# Nanobody design review: a Rhodobacterales thioredoxin-like fold domain-containing protein

Target sequence: MTRHIFPALMLWAMTAVATPALADPRLVMVEQPGCVYCARWDAEIAPIYPKTAEGRFAPLLRADLRADPPDGIIYDRPVSFTPTFVLIDDGHELARIEGYPGDNFFWSLLEQMLRDHTGFEPAPS

Starting nanobody (numbered sequentially, not by an antibody scheme): QVQLQESGGGLVQAGGSLTLSCAVSGLTSSILILGWFRQAPGKEREFVAAIFVSGGRTYYTDSVKGRFTISRDNAKNTVFLQMNSLKPEDTAVYYCAAHSRSRGVANEPVGMFDYWGQGTQVTVSS

Here is the predicted structure of the unmutated complex.
């Protein structure tokens, strides 16, 4: 009768790390004072944005056109147009939407950008 | 590279119906959005309706909702605008337009479209 009992090193297998700790997408809205189309986006989209699947996936961060990018964020090229919506992951630009052509177009353009550049899964139908 | 040709305009009585057609040719695989715009005398060109090539989602300006329908044929080379319950204020030149993959977004719908037809006149008499 020989019993060889090695201690099971299964402690670390139970770490339920379900968070996407390596990537946290953001939507950066570059705006400026007096921007009429920024004001339209604020009226039409901003109140509902954080309540949508898109807004929860890529939370809004606001930036000023004439300031440097927010800390830790790098645009691929200068922003020269407001509003501009920059999709950021891990501090780097993946894509952008330059302008706000109204709510009907915005949601479809945003969903397309998220699907093309991230693991975003839109609601079925 | 993309060419658009409208047809089907004409004179129609108020309350009547008219169907506009737009033949799309050239590099059609680059087209993401097809739309209709209109321009009345002395006014700016305004958005009427659009259809997204992927998924077929449609959008309309408020003044035409419930009266106008944008659609594409099975071959997807033709875009239609079915106009019902026409009013004198619908009188305009109607333009077919396309947003290609290479065109950026803009602050007005008209700025998103890089290809345009020559237009077809719709006149609604009272």
């Amino acid at each position: 009768m020989t019993r060889h009992i090695f201690p099971a090193l299964m402690l670390w297998a139970m770490t339920a790390v379900a968070t996407p700790a390596l990537a946290d997408p953001r939507l950066v809205m570059v705006e400026q004072p007096g921007c009429v189309y920024c004001a339209r986006w604020d009226a039409e989209i901003a109140p509902i944005y954080p309540k949508t699947a898109e807004g929860r996936f890529a939370p809004l961060l606001r930036a000023d056109l004439r300031a440097d990018p927010p800390d830790g964020i790098i645009y691929d090229r200068p922003v020269s147009f407001t509003p501009t919506f920059v999709l950021i992951d891990d501090g780097h630009e993946l894509a952008r939407i330059e302008g706000y052509p109204g709510d009907n177009f915005f949601w479809s353009l945003l969903e397309q950008m998220l699907r093309d550049h991230t693991g975003f899964e839109p609601a079925p139908s | 590279q993309v060419q658009l040709q409208e047809s089907g305009g004409g004179l129609v009585q108020a309350g009547g119906s008219l169907t506009l057609s737009c033949a799309v040719s050239g590099l059609t695989s680059s087209i993401l959005i097809l739309g209709w715009f209109r321009q009345a005398p002395g006014k700016e060109r305004e958005f009427v309706a659009a259809i997204f090539v992927s998924g077929g989602r449609t959008y309309y300006t408020d003044s035409v909702k419930g009266r106008f329908t944008i659609s594409r044929d099975n071959a997807k080379n033709t875009v239609f605008l079915q106009m019902n319950s026409l009013k004198p204020e619908d009188t305009a030149v109607y333009y077919c337009a396309a947003h290609s993959r290479s065109r950026g977004v803009a602050n007005e719908p008209v700025g998103m479209f890089d290809y345009w037809g020559q237009g077809t006149q719709v006149t609604v008499s009272s």

All structures and outcomes here are computed from a structural model, and none has been verified by measurement.

## 1. p.Phe52Val + p.Tyr59Gly

In the binder's CDR2, Phe52 rests against target Phe105 and Ser108, while Tyr59 hydrogen-bonds to target Ser108 and the Asn104 backbone. The mutant's predicted binding is roughly preserved, so the starting design remains the incumbent, the best so far.

Val52 reaches only Ser108, and Gly59 grazes Asn104. New contacts may compensate: binder Tyr60 makes a backbone hydrogen bond to Asn104, and binder Met112 and Phe113 meet target Leu109 and Phe105, respectively.

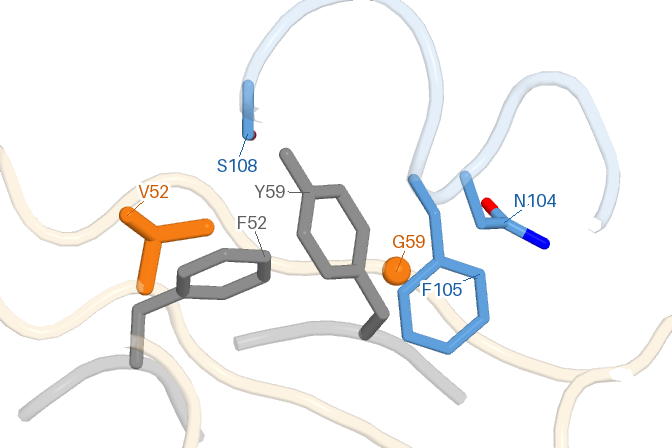
The p.Phe52Val + p.Tyr59Gly edits beside target Asn104, Phe105 and Ser108, with old side chains gray, new ones orange and target residues blue. Here and below, any dashes link polar atoms that lie close in one sampled model; only those that persist from model to model count as bonds in the text.

## 2. p.Phe52Met + p.Asn107Leu

Binder Phe52 lies on the target's Phe105 helix. In CDR3, Asn107 sits against target Tyr37 and Phe81 and hydrogen-bonds to the backbone of Thr82 and Tyr100. The predicted annotation is strongly affinity-reducing, and both edits are dropped.

The model cannot place this variant reliably. Leucine has no polar group to offer those backbone atoms, a plausible cause, though Met52 may contribute.

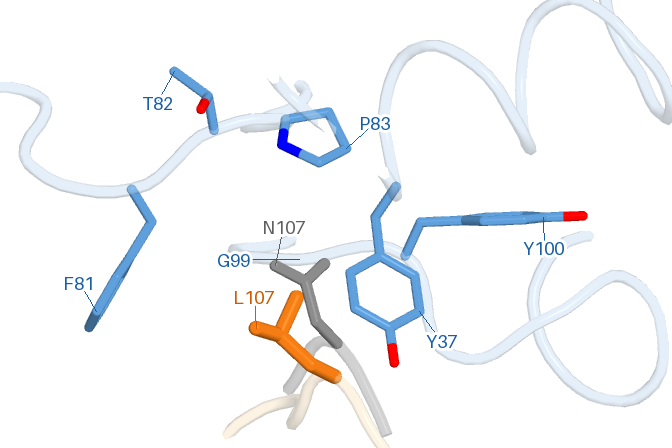
The p.Asn107Leu edit among target Tyr37, Phe81, Thr82 and Tyr100.

## 3. p.Tyr59Leu + p.Glu108Met

Binder Tyr59 hydrogen-bonds to target Asn104 and Ser108, and binder Glu108 to target Tyr37. Against the incumbent, the pair is predicted to leave binding about unchanged, and it is not kept.

Leu59 packs against target Asn104, Phe105 and Ser108, and Met108 stays on Tyr37. Target Phe105 loses binder Ile33 and Phe52 but gains Phe113. Nonpolar packing may offset the missing hydrogen bonds.

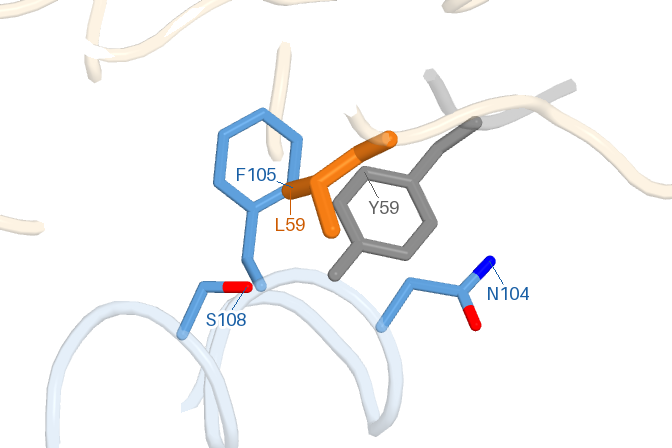
The p.Tyr59Leu edit beside target Asn104, Phe105 and Ser108.

## 4. p.Arg57Asp + p.Ala106Arg + p.Asn107Arg

Binder Arg57 forms a salt bridge with target Glu111 and a hydrogen bond with Ser108. Ala106 brushes target Glu98 through Pro101, and Asn107 bonds to the target backbone. Predicted binding is greatly diminished in this mutant, and the incumbent stands.

No trustworthy pose emerges. Asp57 would face a like charge, and the arginines may crowd the target's loops, but these effects cannot be separated.

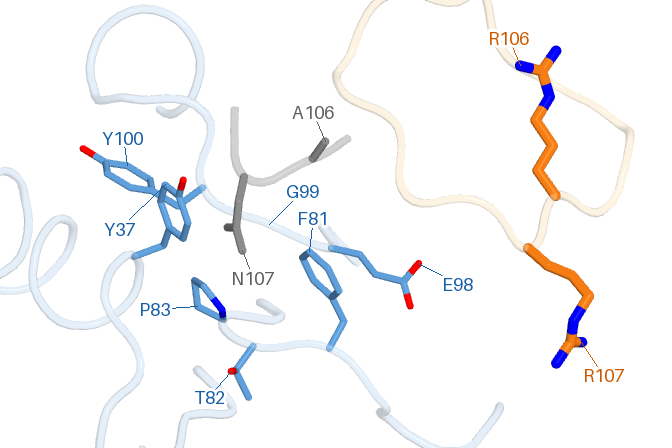
The p.Ala106Arg + p.Asn107Arg edits, laid onto the earlier design's pose, near target Tyr37, Phe81, Thr82, Glu98 and Tyr100.

## 5. p.Tyr59His

Binder Tyr59 bridges the target's Asn104 backbone and Ser108. The edit is annotated as approximately neutral for predicted affinity and is not adopted.

His59 reproduces those hydrogen bonds and the packing on Asn104, so the smaller polar ring appears to do the same job here.

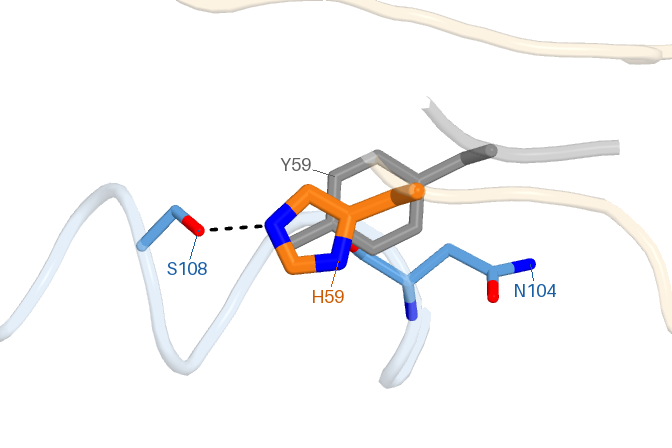
The p.Tyr59His edit beside target Asn104 and Ser108.

## 6. p.Thr28Ile + p.Gly55Tyr + p.Tyr59His

Binder Thr28 (CDR1) and Gly55 (CDR2) have no lasting target contact, while Tyr59 bonds to target Asn104 and Ser108. Together the edits are predicted to make a better binder, which becomes the incumbent.

Tyr55 lies against target Gln112 and Arg115 and hydrogen-bonds to Asp116, extending the interface along the helix. His59 keeps its bonds, Ile28 stays clear of the target, and binder Met112 and Phe113 add packing. Binder Arg57 now sits near the like-charged target Arg115. Tyr55 is the likeliest contributor, although no variant adds it alone.

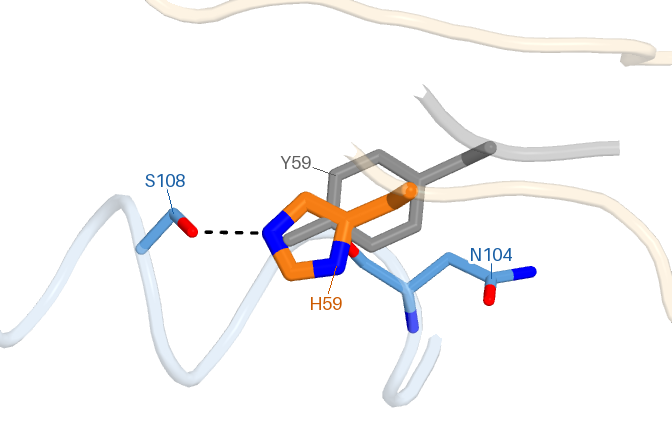
The p.Tyr59His edit beside target Asn104 and Ser108.

## 7. p.Pro109Ile

Binder Pro109, in CDR3, contacts target Pro101 and Phe105. The mutant's modelled binding is essentially preserved, and the incumbent retains proline.

Ile109 covers the same residues. Binder His59 gains packing on Phe105 but loses its bond to the Asn104 backbone, possibly an even trade.

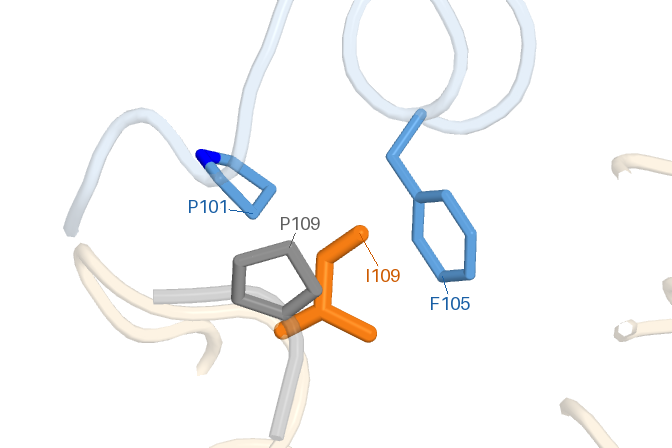
The p.Pro109Ile edit against target Pro101 and Phe105.

## 8. p.Phe52Tyr

In the incumbent, binder Phe52 lies across target Phe105, Ser108 and Leu109. The annotation is a steep fall in predicted affinity, so phenylalanine stays.

Tyr52 hydrogen-bonds to target Gln112 but leaves Phe105 and Leu109. Binder Tyr55 gives up Gln112 and Asp116, bonding to Arg115 instead. Since valine was tolerated in variant 1, the likely problem is the added hydroxyl shifting the ring and its neighbor.

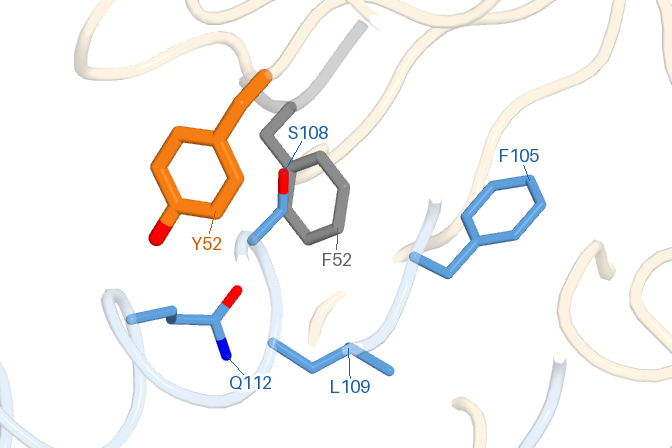
The p.Phe52Tyr edit near target Phe105, Ser108, Leu109 and Gln112.

## 9. p.Leu32Trp + p.Ile33Ser

In CDR1, binder Leu32 skims target Gln112, and Ile33 lightly touches target Phe105 and Leu109. Against the incumbent, the pair is predicted to give a far poorer binder and is discarded.

Trp32 packs against Gln112, while Ser33 makes no persistent contact. These modest changes do not explain so large a loss, though disturbed packing within the nanobody is possible.

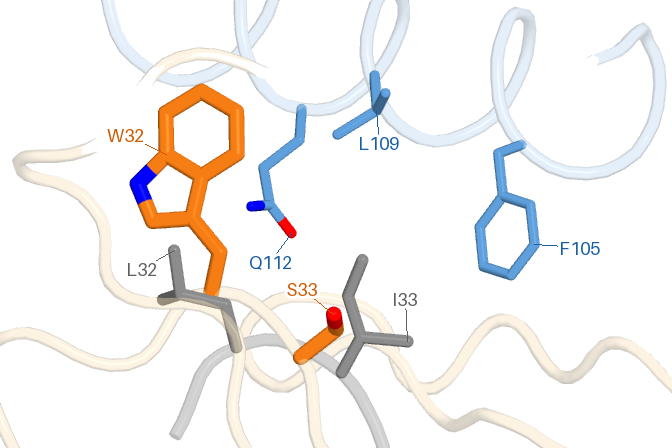
The p.Leu32Trp + p.Ile33Ser edits near target Phe105, Leu109 and Gln112.

## 10. p.Ser54Lys + p.Val105Ala

Binder Ser54 only grazes target Gln112. Binder Val105, in CDR3, contacts target Ile97, Glu98, Pro101 and Leu109. The mutant shows enhanced predicted binding and becomes the incumbent.

Lys54 forms a salt bridge with target Asp116. Ala105 settles against target Phe81 and Glu98, and binder Ala106 gains a backbone-to-backbone hydrogen bond with Glu98. The smaller residue may let CDR3 approach that strand, but either edit could account for the gain.

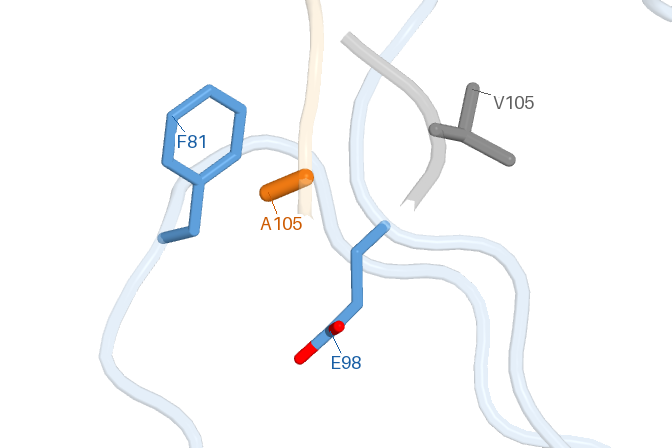
The p.Val105Ala edit beside target Phe81 and Glu98, with the old binder laid onto the new pose.

## 11. p.Arg57Lys + p.His59Ser + p.Asn107Ile

Binder Arg57 pairs with target Glu111, His59 bonds to target Asn104 and Ser108, and Asn107 bonds to the target's Thr82 and Tyr100 backbone. The set is annotated as sharply reducing predicted affinity and is not carried forward.

Lys57 keeps the salt bridge and Ser59 the Asn104 bond, but both leave Ser108. Ile107 still touches target Tyr37 and Phe81, without the backbone hydrogen bonds. Every variant replacing Asn107 fares much worse, which suggests those bonds matter, although each carries other edits.

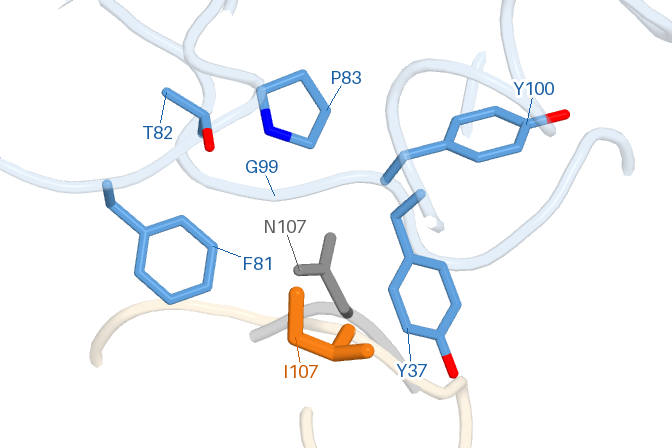
The p.Asn107Ile edit among target Tyr37, Phe81, Thr82 and Tyr100.

## 12. p.Pro109Ile

In the current incumbent, binder Pro109 packs only against target Phe105. The edit is predicted to yield a better binder, and this variant takes over.

Ile109 spans target Pro101 and Phe105. Binder His59 gains Phe105 while losing its Asn104 backbone bond and its packing on Ser108. In variant 7 proline already reached Pro101, so isoleucine may help here by restoring a contact missing since the edits of variant 10.

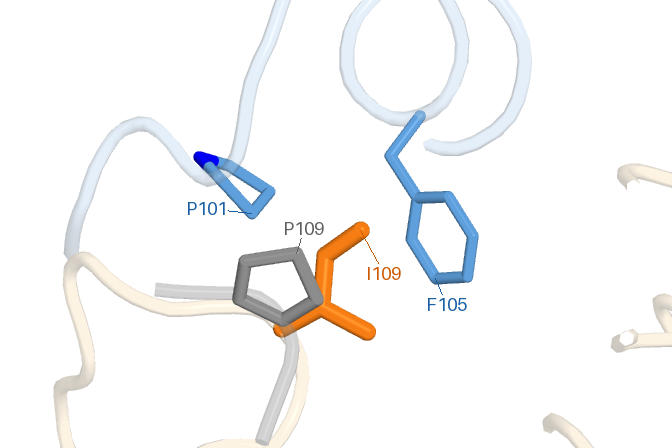
The p.Pro109Ile edit against target Pro101 and Phe105.

## 13. p.Lys54Ser + p.His59Tyr + p.Ile109Pro

Binder Lys54 pairs with target Asp116, His59 contacts target Asn104, Phe105 and Ser108, and Ile109 covers target Pro101 and Phe105. With all three returned to their starting residues, predicted binding is markedly diminished, and the incumbent holds.

Tyr59 regains the Asn104 backbone bond, but Ser54 loses the salt bridge and Pro109 leaves Pro101. Binder Tyr55 also releases Gln112 and Asp116, and Phe52 leaves Leu109. The cost is probably shared among the edits.

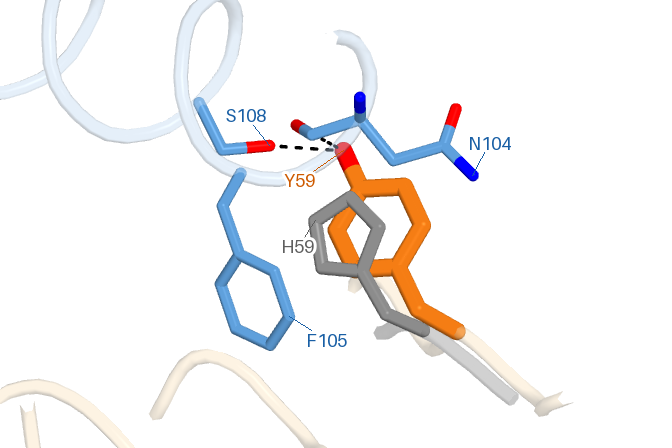
The p.His59Tyr edit beside target Asn104, Phe105 and Ser108.

## 14. p.Tyr55Leu

Binder Tyr55 rests on target Gln112 and Arg115 and hydrogen-bonds to Asp116. The predicted annotation is roughly affinity-neutral, and tyrosine stays.

Leu55 lacks that bond but packs along target Ser108, Glu111, Gln112 and Arg115. Binder Arg57 gains a bond to Ser108 and is no longer close to Arg115, while binder Glu108 loses its bond to target Tyr37. Covering the helix seems to matter more here than the hydroxyl does.

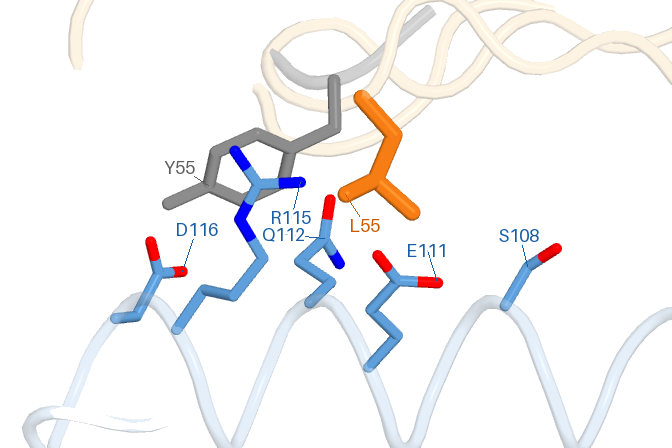
The p.Tyr55Leu edit along target Ser108, Glu111, Gln112, Arg115 and Asp116.

## 15. p.His59Tyr

Binder His59 packs against target Asn104 and Phe105 and hydrogen-bonds to Ser108. Against the incumbent, the edit is predicted to leave a much poorer binder, so histidine is retained.

Tyr59 keeps these contacts and adds the Asn104 backbone bond, while binder Arg57 loses its packing on Ser108. The contacts do not account for the drop. The two rings were interchangeable in variant 5, so the preference apparently depends on the edits adopted since.

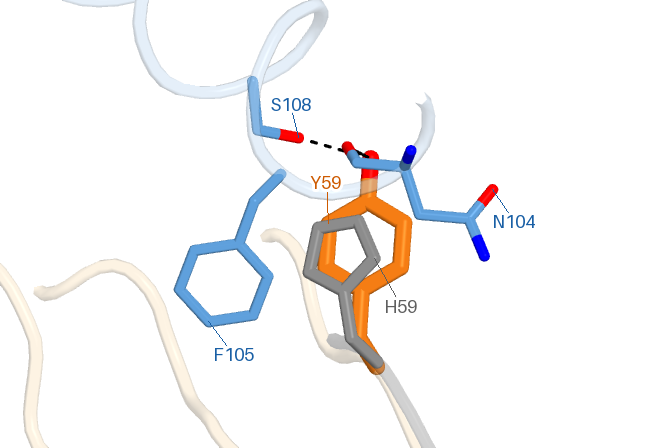
The p.His59Tyr edit beside target Asn104, Phe105 and Ser108.

## The resulting design and what the target wants

The best design is variant 12, carrying p.Thr28Ile + p.Ser54Lys + p.Gly55Tyr + p.Tyr59His + p.Val105Ala + p.Pro109Ile. It is predicted to bind far better than the start, with a confidently modelled interface.

Final sequence: QVQLQESGGGLVQAGGSLTLSCAVSGLISSILILGWFRQAPGKEREFVAAIFVKYGRTHYTDSVKGRFTISRDNAKNTVFLQMNSLKPEDTAVYYCAAHSRSRGAANEIVGMFDYWGQGTQVTVSS

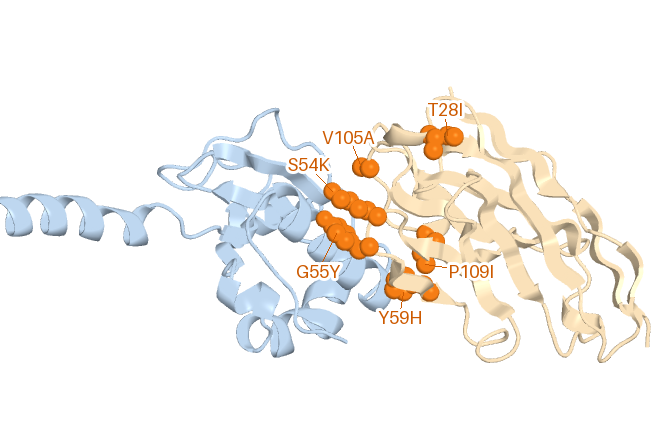
The whole final complex, with the target pale blue, the binder pale orange and side chains that differ from the start as orange spheres.

The predictions favor a nonpolar cradle around target Phe105, built from binder Phe47, Ala50, Phe52, Ile109 and Met112 and extending to target Pro101 and Leu109. Along the same helix, they favor histidine at binder position 59 beside target Ser108, a positive residue at 57 for target Glu111, tyrosine or leucine at 55 over target Gln112 and Arg115, and lysine at 54 for target Asp116.

In CDR3, they favor keeping Asn107 for the target's Thr82 and Tyr100 backbone, with alanines at 105 and 106 beside target Glu98. The hydrogen bond from binder Glu108 to target Tyr37 appears dispensable, and Ile28 has no evident role.

They argue against tyrosine at binder position 52, tyrosine at 59 in the final background, and the Trp32 and Ser33 pair. With less certainty, because other edits came with them, they also disfavor an acid at 57 and any replacement of Asn107.